The target is a phosphohydrolase from an unclassified Salinisphaera.

Target sequence: MSGANATVDAILDEWRDALGAAHDPYRNHAQRVFHLARAHAGDERTLAVAAAFHDLGIWSDGTFDYLEPSVGRAADWLSDRGESSRLAAVAALIRFHHKLTPYRGPHAAAVEAFRRADLADVSMGLIPGGLSRRDYRALRRRFPYLGFHRLLVRLTWREFRRRPLRPLPMLRW

Starting minibinder sequence: MDEIEKLIREAAKYPGPGYSSFVFIALIAEFGLDPTDLKHLEKLYKAAKKYADYPHFKPFLKLIEEAIKRAKQ

The two are predicted to dock like this:
Amino acid sequence: MSGANATVDAILDEWRDALGAAHDPYRNHAQRVFHLARAHAGDERTLAVAAAFHDLGIWSDGTFDYLEPSVGRAADWLSDRGESSRLAAVAALIRFHHKLTPYRGPHAAAVEAFRRADLADVSMGLIPGGLSRRDYRALRRRFPYLGFHRLLVRLTWREFRRRPLRPLPMLRW
Amino acid sequence: MDEIEKLIREAAKYPGPGYSSFVFIALIAEFGLDPTDLKHLEKLYKAAKKYADYPHFKPFLKLIEEAIKRAKQ
């Protein structure tokens, strides 16, 4: 087990109060995204930090427009540890993880691995994410969903009712 | 199923992939389906095909077909 698993957990433990009942489902989602992405990208600490923070703004800042708040929380965490040199990569991973077309900017290989990893997990494996079907099923046994996708449906439905013309602002073309 | 059809009708009012993604995640989650399991994929496909006339769902039908092919391998 890599130290990067522990990094995801350590970050999300700091946010238990904000996450509440969402802590365990989100933590397991973040771990699944990390493990999906690491199969195809090399810097595991950068991936782990991005995985922990990538959706955190939903709860830390109470908004479905969470990409920049999530980057901000990651930036603070990195700065407190003298790791601001990782910020450009972590920010790119977070900002573009919902991009629906390939990303071609700085850190492209990591961003693509992370973007595909998140799509695979959010789709419950309908979209392949870089692990075999067998290995993804094993990953789900290790980090069960714990109702995460039903939670996402509830949050999305609430946003539909609140902002029917732009309910999913985090999706990018 | 009435709730799912209500969601589909609401989603059909709005263009873009966000609404079809929401509907398909809701279908999978609400019925406890596993889109890596062939039997569940076939059930999902049968249900989703009823809504093939909604333009947002054609890409999802293709994704389900591709997942079925992968599950048979």
């Amino acid at each position: 087990m890599s130290g990067a698993n522990a990094t995801v957990d350590a970050i999300l433990d700091e946010w238990r109060d904000a996450l509440g009942a969402a802590h365990d489902p989100y933590r397991n989602h973040a771990q699944r995204v990390f493990h999906l992405a690491r199969a195809h990208a090399g810097d595991e600490r950068t991936l782990a930090v991005a995985a922990a923070f990538h959706d955190l703004g939903i709860w830390s800042d109470g908004t479905f427009d969470y990409l920049e708040p999530s980057v901000g929380r990651a930036a603070d965490w990195l700065s407190d540890r003298g790791e601001s040199s990782r910020l450009a990569a972590v920010a790119a991973l977070i900002r573009f993880h919902h991009k629906l077309t390939p990303y071609r900017g700085p850190h492209a290989a990591a961003v693509e691995a992370f973007r595909r990893a998140d799509l695979a997990d959010v789709s419950m494996g309908l979209i392949p994410g870089g692990l075999s079907r067998r290995d993804y099923r094993a990953l789900r046994r290790r980090f069960p969903y714990l109702g995460f996708h039903r939670l996402l449906v509830r949050l999305t439905w609430r946003e539909f009712r609140r902002r029917p013309l732009r309910p999913l602002p985090m999706l990018r073309w | 199923m009435d709730e799912i059809e209500k969601l589909i009708r609401e989603a059909a009012k709005y263009p873009g992939p966000g609404y079809s993604s929401f509907v398909f995640i809701a279908l999978i989650a609400e019925f406890g389906l596993d889109p890596t399991d062939l039997k569940h994929l076939e059930k999902l496909y049968k249900a989703a095909k009823k809504y093939a006339d909604y333009p947002h769902f054609k890409p999802f039908l293709k994704l389900i077909e591709e997942a079925i092919k992968r599950a048979k391998q």

Every structure and binding outcome here comes from computation rather than experimental measurement.

## Round 1: A26L and L63F

Are the binder swaps A26L and L63F a predicted gain, loss or wash? A loss, so the starting design remains the running best.

In the binder's second helix, L26 meets the target's V153 just as alanine does. In its fourth helix, F63 keeps the target's I127 and adds L126, while binder I25 loses target S123. The larger side chains may crowd the fit, though either swap could be responsible.

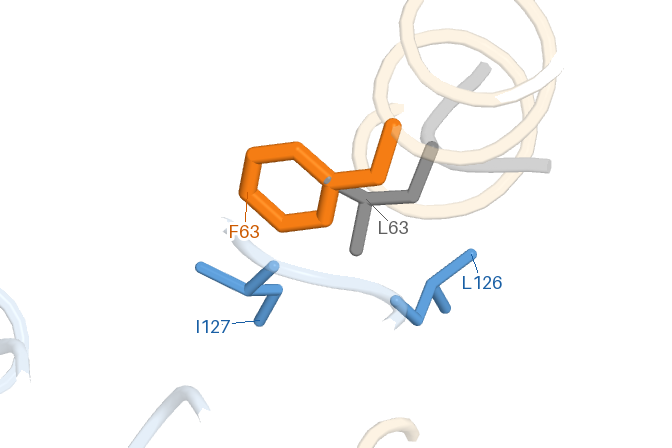
L63F beside the target's L126 and I127, with the old side chain gray, the new one orange and target residues blue. Here and below, any dashes link polar atoms that lie close in one sampled model; the text goes by what most predictions agree on, which may be fewer bonds.

## Round 2: L63M

Does L63M leave predicted binding unchanged? Yes, more or less, and the running best keeps leucine.

Both side chains rest against the target's I127. Methionine is more flexible than leucine but similarly sized and nonpolar, which probably lets it do the same job.

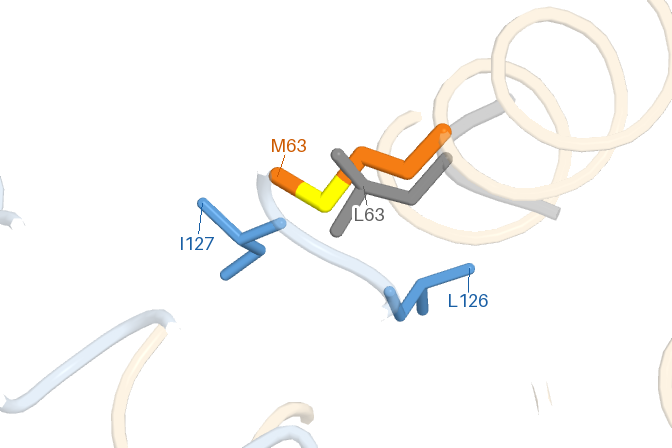
L63M with the target's L126 and I127.

## Round 3: P17I and T36D

How would modelled binding shift with P17I and T36D? It would strengthen, and both swaps enter the running best.

In the loop after the binder's second helix, T36 touches the target's G125, Y136 and R137 and hydrogen-bonds with R133, R137 and R140. D36 forms salt bridges with those arginines, a natural pairing for a negative side chain. In the second helix, I17 gives up proline's contact with target W173.

The binder also repositions: its I4 gains target R150 and V153, while its D34 loses the salt bridge to R137. Charge matching is a plausible cause of the gain, but neither swap is tested alone.

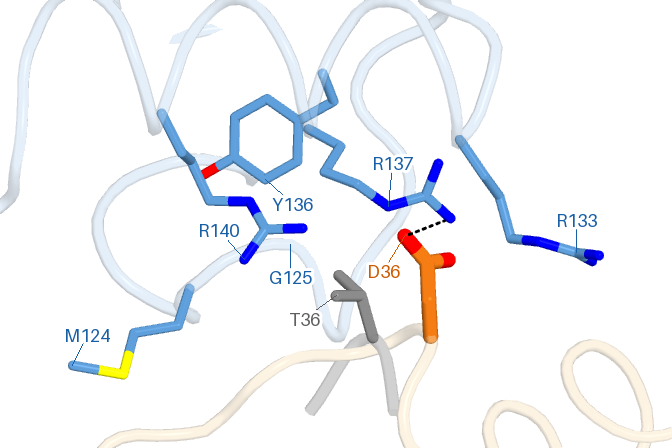
T36D among the target's G125, R133, Y136, R137 and R140.

## Round 4: A29E and L33Y

What would you expect A29E and L33Y to do to binding? The prediction is that they weaken it, so neither is kept.

Like alanine, E29 in the second helix lies against the target's H149 and R150, forming no salt bridge. In the binder's loop, Y33 adds target G125 to leucine's contacts with M124 and L126. Meanwhile, target R150 trades its salt bridge with binder E30 for one with E3. The added bulk may unsettle this region, but the swaps' effects cannot be separated.

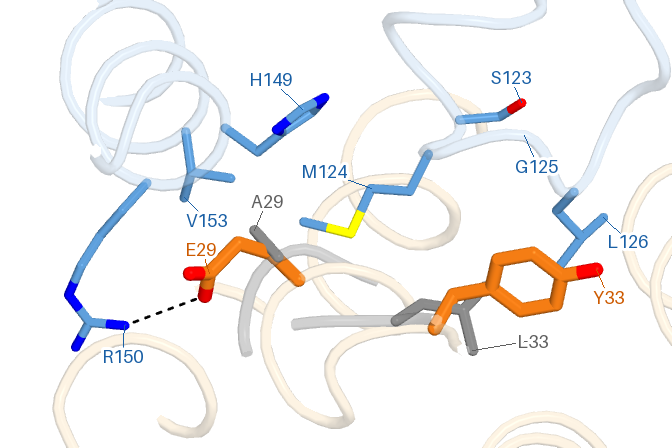
A29E and L33Y near the target's M124, G125, L126, H149 and R150.

## Round 5: F22K and I28Y

Do F22K and I28Y do anything to predicted binding? Yes, they weaken it severely, and both are discarded.

Both positions lie in the second helix. F22 sits against the target's V153, T156, W157 and F160, and I28 against its S123, M124 and L126. After the swaps, no reliable bound arrangement emerges, so new contacts cannot be read. Placing a charged lysine in a largely nonpolar patch is probably costly, though the bulky tyrosine may also contribute.

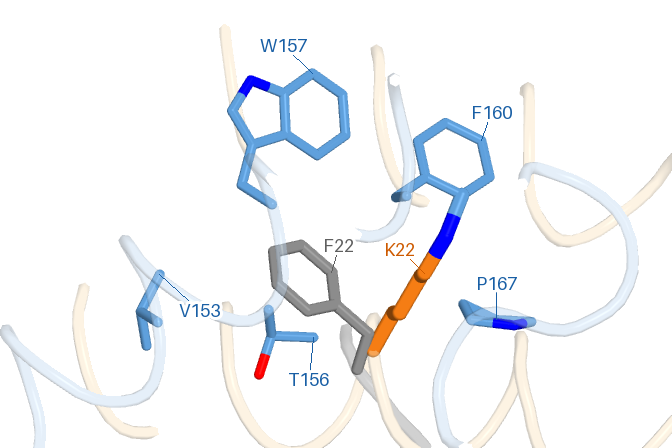
F22K with the target's V153, T156, W157 and F160.

## Round 6: L7M and A11D

Gain, loss or wash for L7M with A11D? A large predicted loss, and the running best stands.

In the first helix, M7 keeps leucine's contact with the target's W157 and adds F160. A11 only grazes W157, and D11 has no lasting target contact. Binder E10 also loses W157, and I4 loses target R150 and V153. An aspartate near this aromatic surface may disturb how the helix sits, although methionine could share the blame.

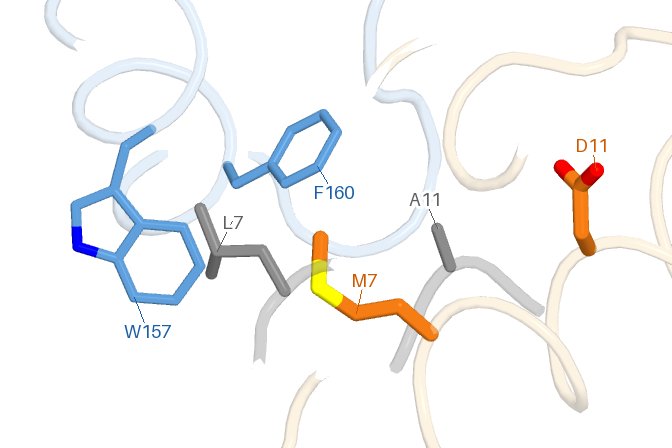
L7M and A11D near the target's W157 and F160, with the old binder laid onto the new pose.

## Round 7: F24Y

Does F24Y leave modelled binding unchanged? No, it goes down, so phenylalanine stays.

F24, in the second helix, leans on the target's L126, and tyrosine does not hold that contact. The only chemical difference is a hydroxyl, which suggests that this spot suits a wholly nonpolar ring.

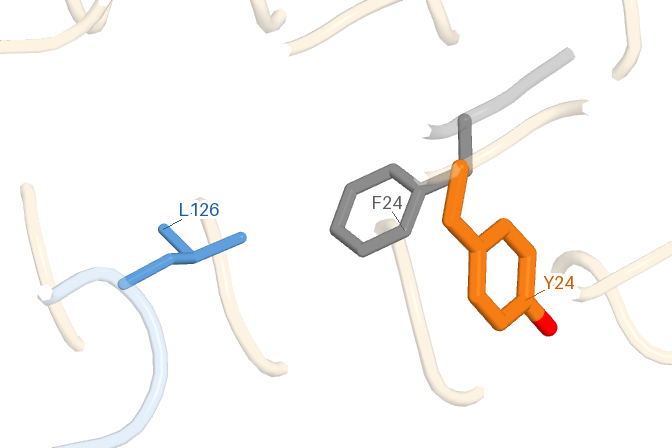
F24Y beside the target's L126.

## Round 8: D2S

How would binding shift if the binder took on D2S? It is predicted to strengthen, and S2 joins the running best.

Near the binder's N-terminus, D2 merely brushes the target's R150, and serine makes no persistent contact. The contacts do not explain this gain. Serine often caps the start of a helix, but so does aspartate.

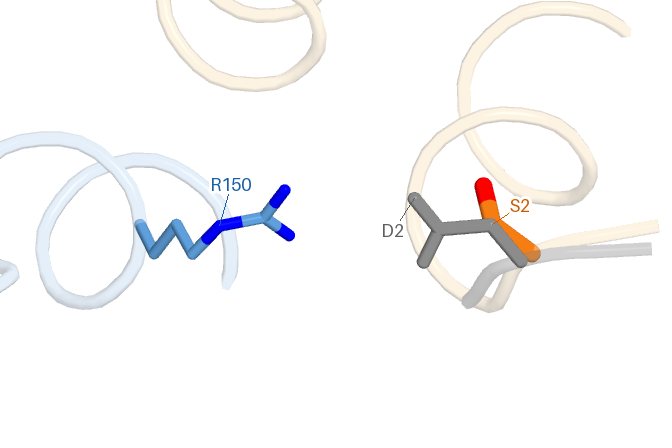
D2S near the target's R150.

## Round 9: F22A

What would you expect from F22A? Weaker predicted binding, so F22 is retained.

The phenylalanine ring covers the target's V153, T156, W157 and F160, whereas alanine only skims T156 and L168. Along the same helix, binder I25, A26 and E30 lose target V122, V153 and R150, respectively. New contacts from binder E3 and K6 to target W157 apparently cannot compensate. This lone swap suggests that the ring both fills a hydrophobic patch and seats its helix.

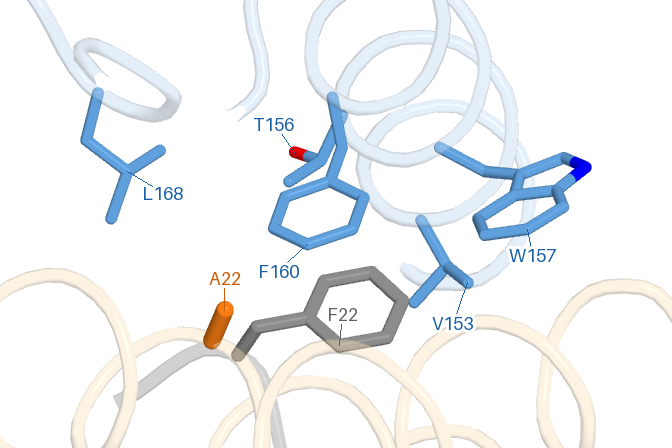
F22A with the target's V153, T156, W157, F160 and L168.

## Round 10: G18E and L33I

Do G18E and L33I do anything to computed binding? Yes, they strengthen it, and both are carried forward.

Early in the second helix, G18 hardly reaches the target's F160 and L168, while E18 settles against P167 and L168. Glutamate offers a carbon stem for packing and favors a helix more than glycine does. In the loop, I33 keeps leucine's target partners, M124 and L126, with a differently branched shape. Either change could account for the gain.

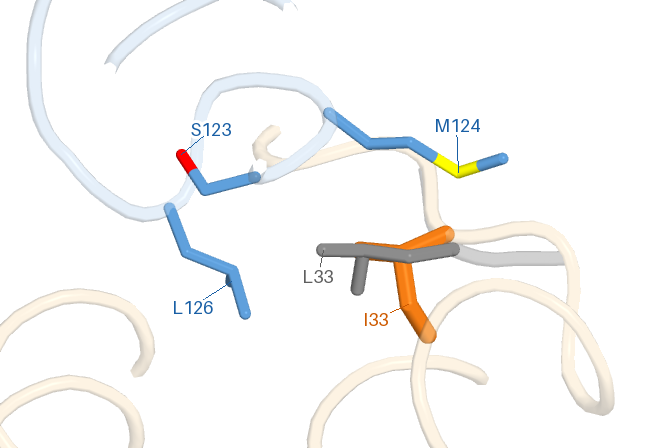
L33I beside the target's S123, M124 and L126.

## Round 11: E18F and R70W

A quick check on E18F with R70W: gain, loss or wash? A predicted loss, leaving the running best as it is.

F18 keeps the target's P167 and L168 and adds L171. In the fourth helix, R70 hydrogen-bonds to the backbone of target L126 and lies against P128. Tryptophan loses both, keeping only the bond from its own backbone to target R133. Losing arginine's long polar reach may outweigh the extra packing at position 18, though the pair leaves this uncertain.

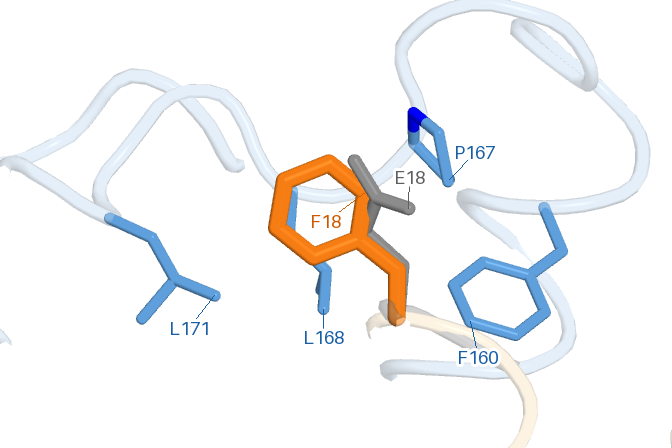
E18F with the target's F160, P167, L168 and L171.

## Round 12: E30Q

Does E30Q leave predicted binding unchanged? Yes, essentially, and the running best keeps E30.

This glutamate, late in the second helix, forms a salt bridge with the target's R150, which neutral glutamine scarcely touches. The bridge therefore seems to add little, perhaps because water competes for both charges.

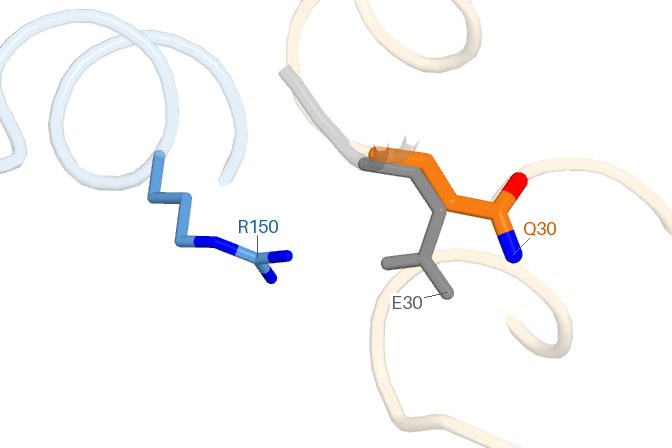
E30Q beside the target's R150.

## Round 13: A29Y

How would modelled binding respond to A29Y? It would weaken, so alanine stays.

A29 fits against the target's H149 and R150. Tyrosine keeps H149, reaches V122, M124 and V153, and hydrogen-bonds to the V122 backbone. However, binder A26 loses target V153, and E30 loses its bridge to R150. Since that bridge seems dispensable, a likelier cause is the ring disrupting the helix's close fit. A small residue here would also be consistent with the A29E round.

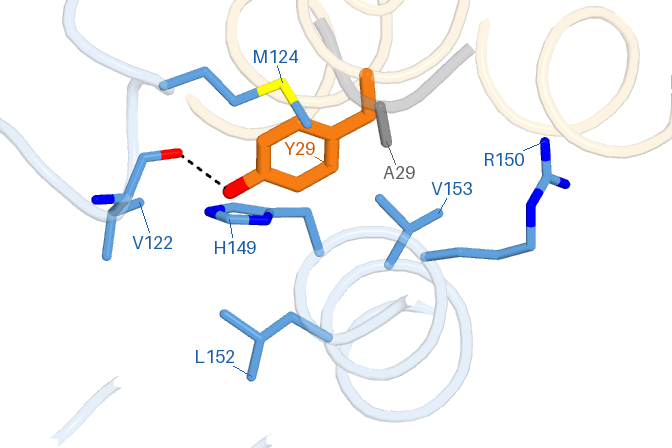
A29Y among the target's V122, M124, H149, R150 and V153.

## Round 14: D34E and L41Q

What would you expect D34E and L41Q to do? They lower predicted binding, and neither is adopted.

In the loop, E34 preserves aspartate's salt bridge to the target's R140, but binder D36 loses its own bridge to that arginine. In the third helix, Q41 loses leucine's faint contact with target L126. The longer acid may compete with D36, or the polar glutamine may loosen the binder's nonpolar packing.

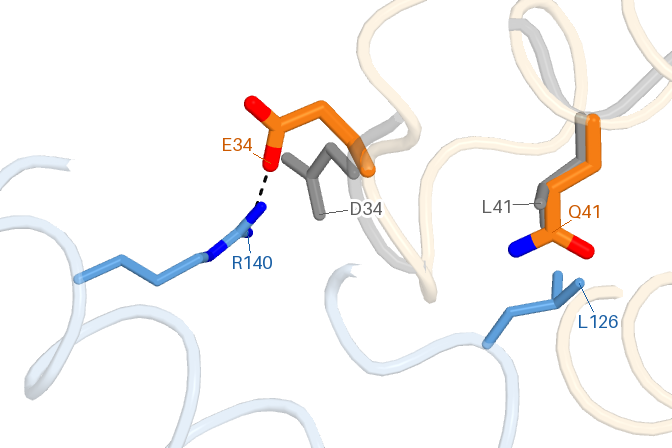
D34E and L41Q with the target's L126 and R140.

## Round 15: I33T and R70A

Do I33T and R70A affect predicted binding? Yes, they weaken it, and the running best is unchanged.

I33 nestles against the target's M124 and L126, while the smaller, more polar threonine only grazes M124 and Y145. A70 loses arginine's hydrogen bonds and its contact with target P128, barely reaching R133. Both swaps loosen the hold on the same target loop, so either could explain the loss.

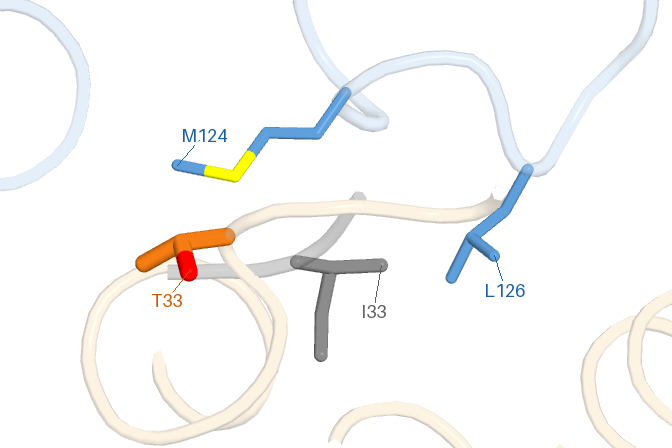
I33T near the target's M124 and L126.

## Round 16: I28L

Is I28L a gain, a loss or a wash? A predicted wash, so I28 remains.

Isoleucine touches the target's S123, M124 and L126, and leucine keeps only S123. Those lost contacts appear to matter little, perhaps because binder I33 also covers target M124 and L126.

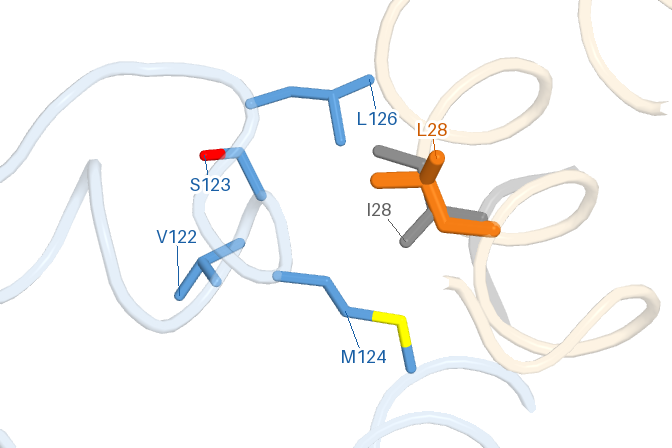
I28L with the target's S123, M124 and L126.

## Round 17: A26V and L41F

Do A26V and L41F leave computed binding unchanged? No, it falls sharply, and both are dropped.

V26 still meets the target's V153, and F41 turns a marginal contact with target L126 into a full one. Yet binder I33 loses L126, E3 loses its salt bridge to target R154, and I4 loses target R150. Valine may fit poorly in the helix, or phenylalanine may displace I33; this pair cannot tell us which.

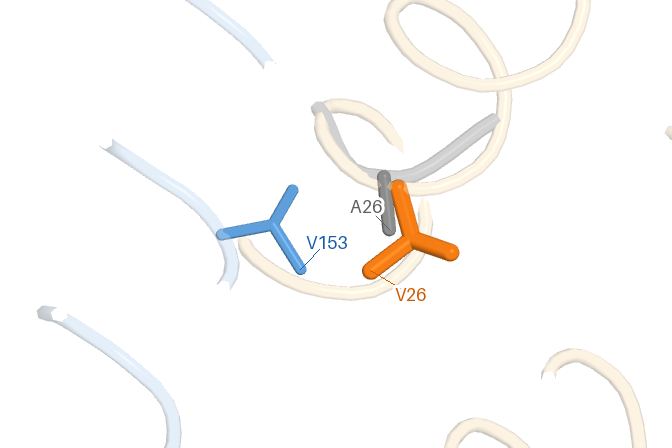
A26V beside the target's V153.

## The overall best design

The best design carries D2S, P17I, G18E, L33I and T36D. It is predicted to bind far better than the start, with a confidently modelled interface.

Final sequence: MSEIEKLIREAAKYPGIEYSSFVFIALIAEFGIDPDDLKHLEKLYKAAKKYADYPHFKPFLKLIEEAIKRAKQ

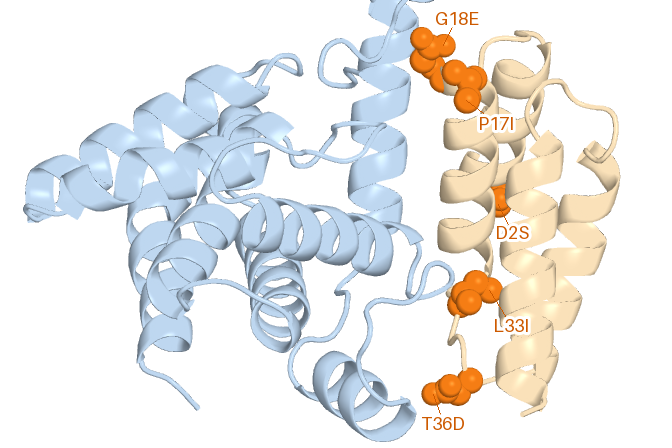
The final complex, with the target pale blue, the binder pale orange and side chains that differ from the start as orange spheres.

## What this target wants

The predictions favor a large nonpolar ring at binder position 22, against the target's V153, T156, W157 and F160, with binder L7 and Y19 covering neighboring surface. They favor hydrophobic side chains around the target's M124, L126 and I127: phenylalanine at 24, isoleucine at 33, isoleucine or leucine at 28, and leucine or methionine at 63.

On evidence from paired swaps, they also favor aspartates at binder positions 34 and 36 facing the target's arginine patch, glutamate at 18, and arginine at 70 reaching the target's L126 backbone. Serine is preferred at 2 for unclear reasons, while the charge at 30 appears optional.

The clearest things to avoid are shrinking F22, adding a hydroxyl to F24 and placing a bulky ring at 29. Less certainly, the predictions discourage enlarging A26, replacing L41, or putting charge at 11 or 22. Extra contacts alone do not promise stronger predicted binding, especially when they come at the expense of a neighbor's fit.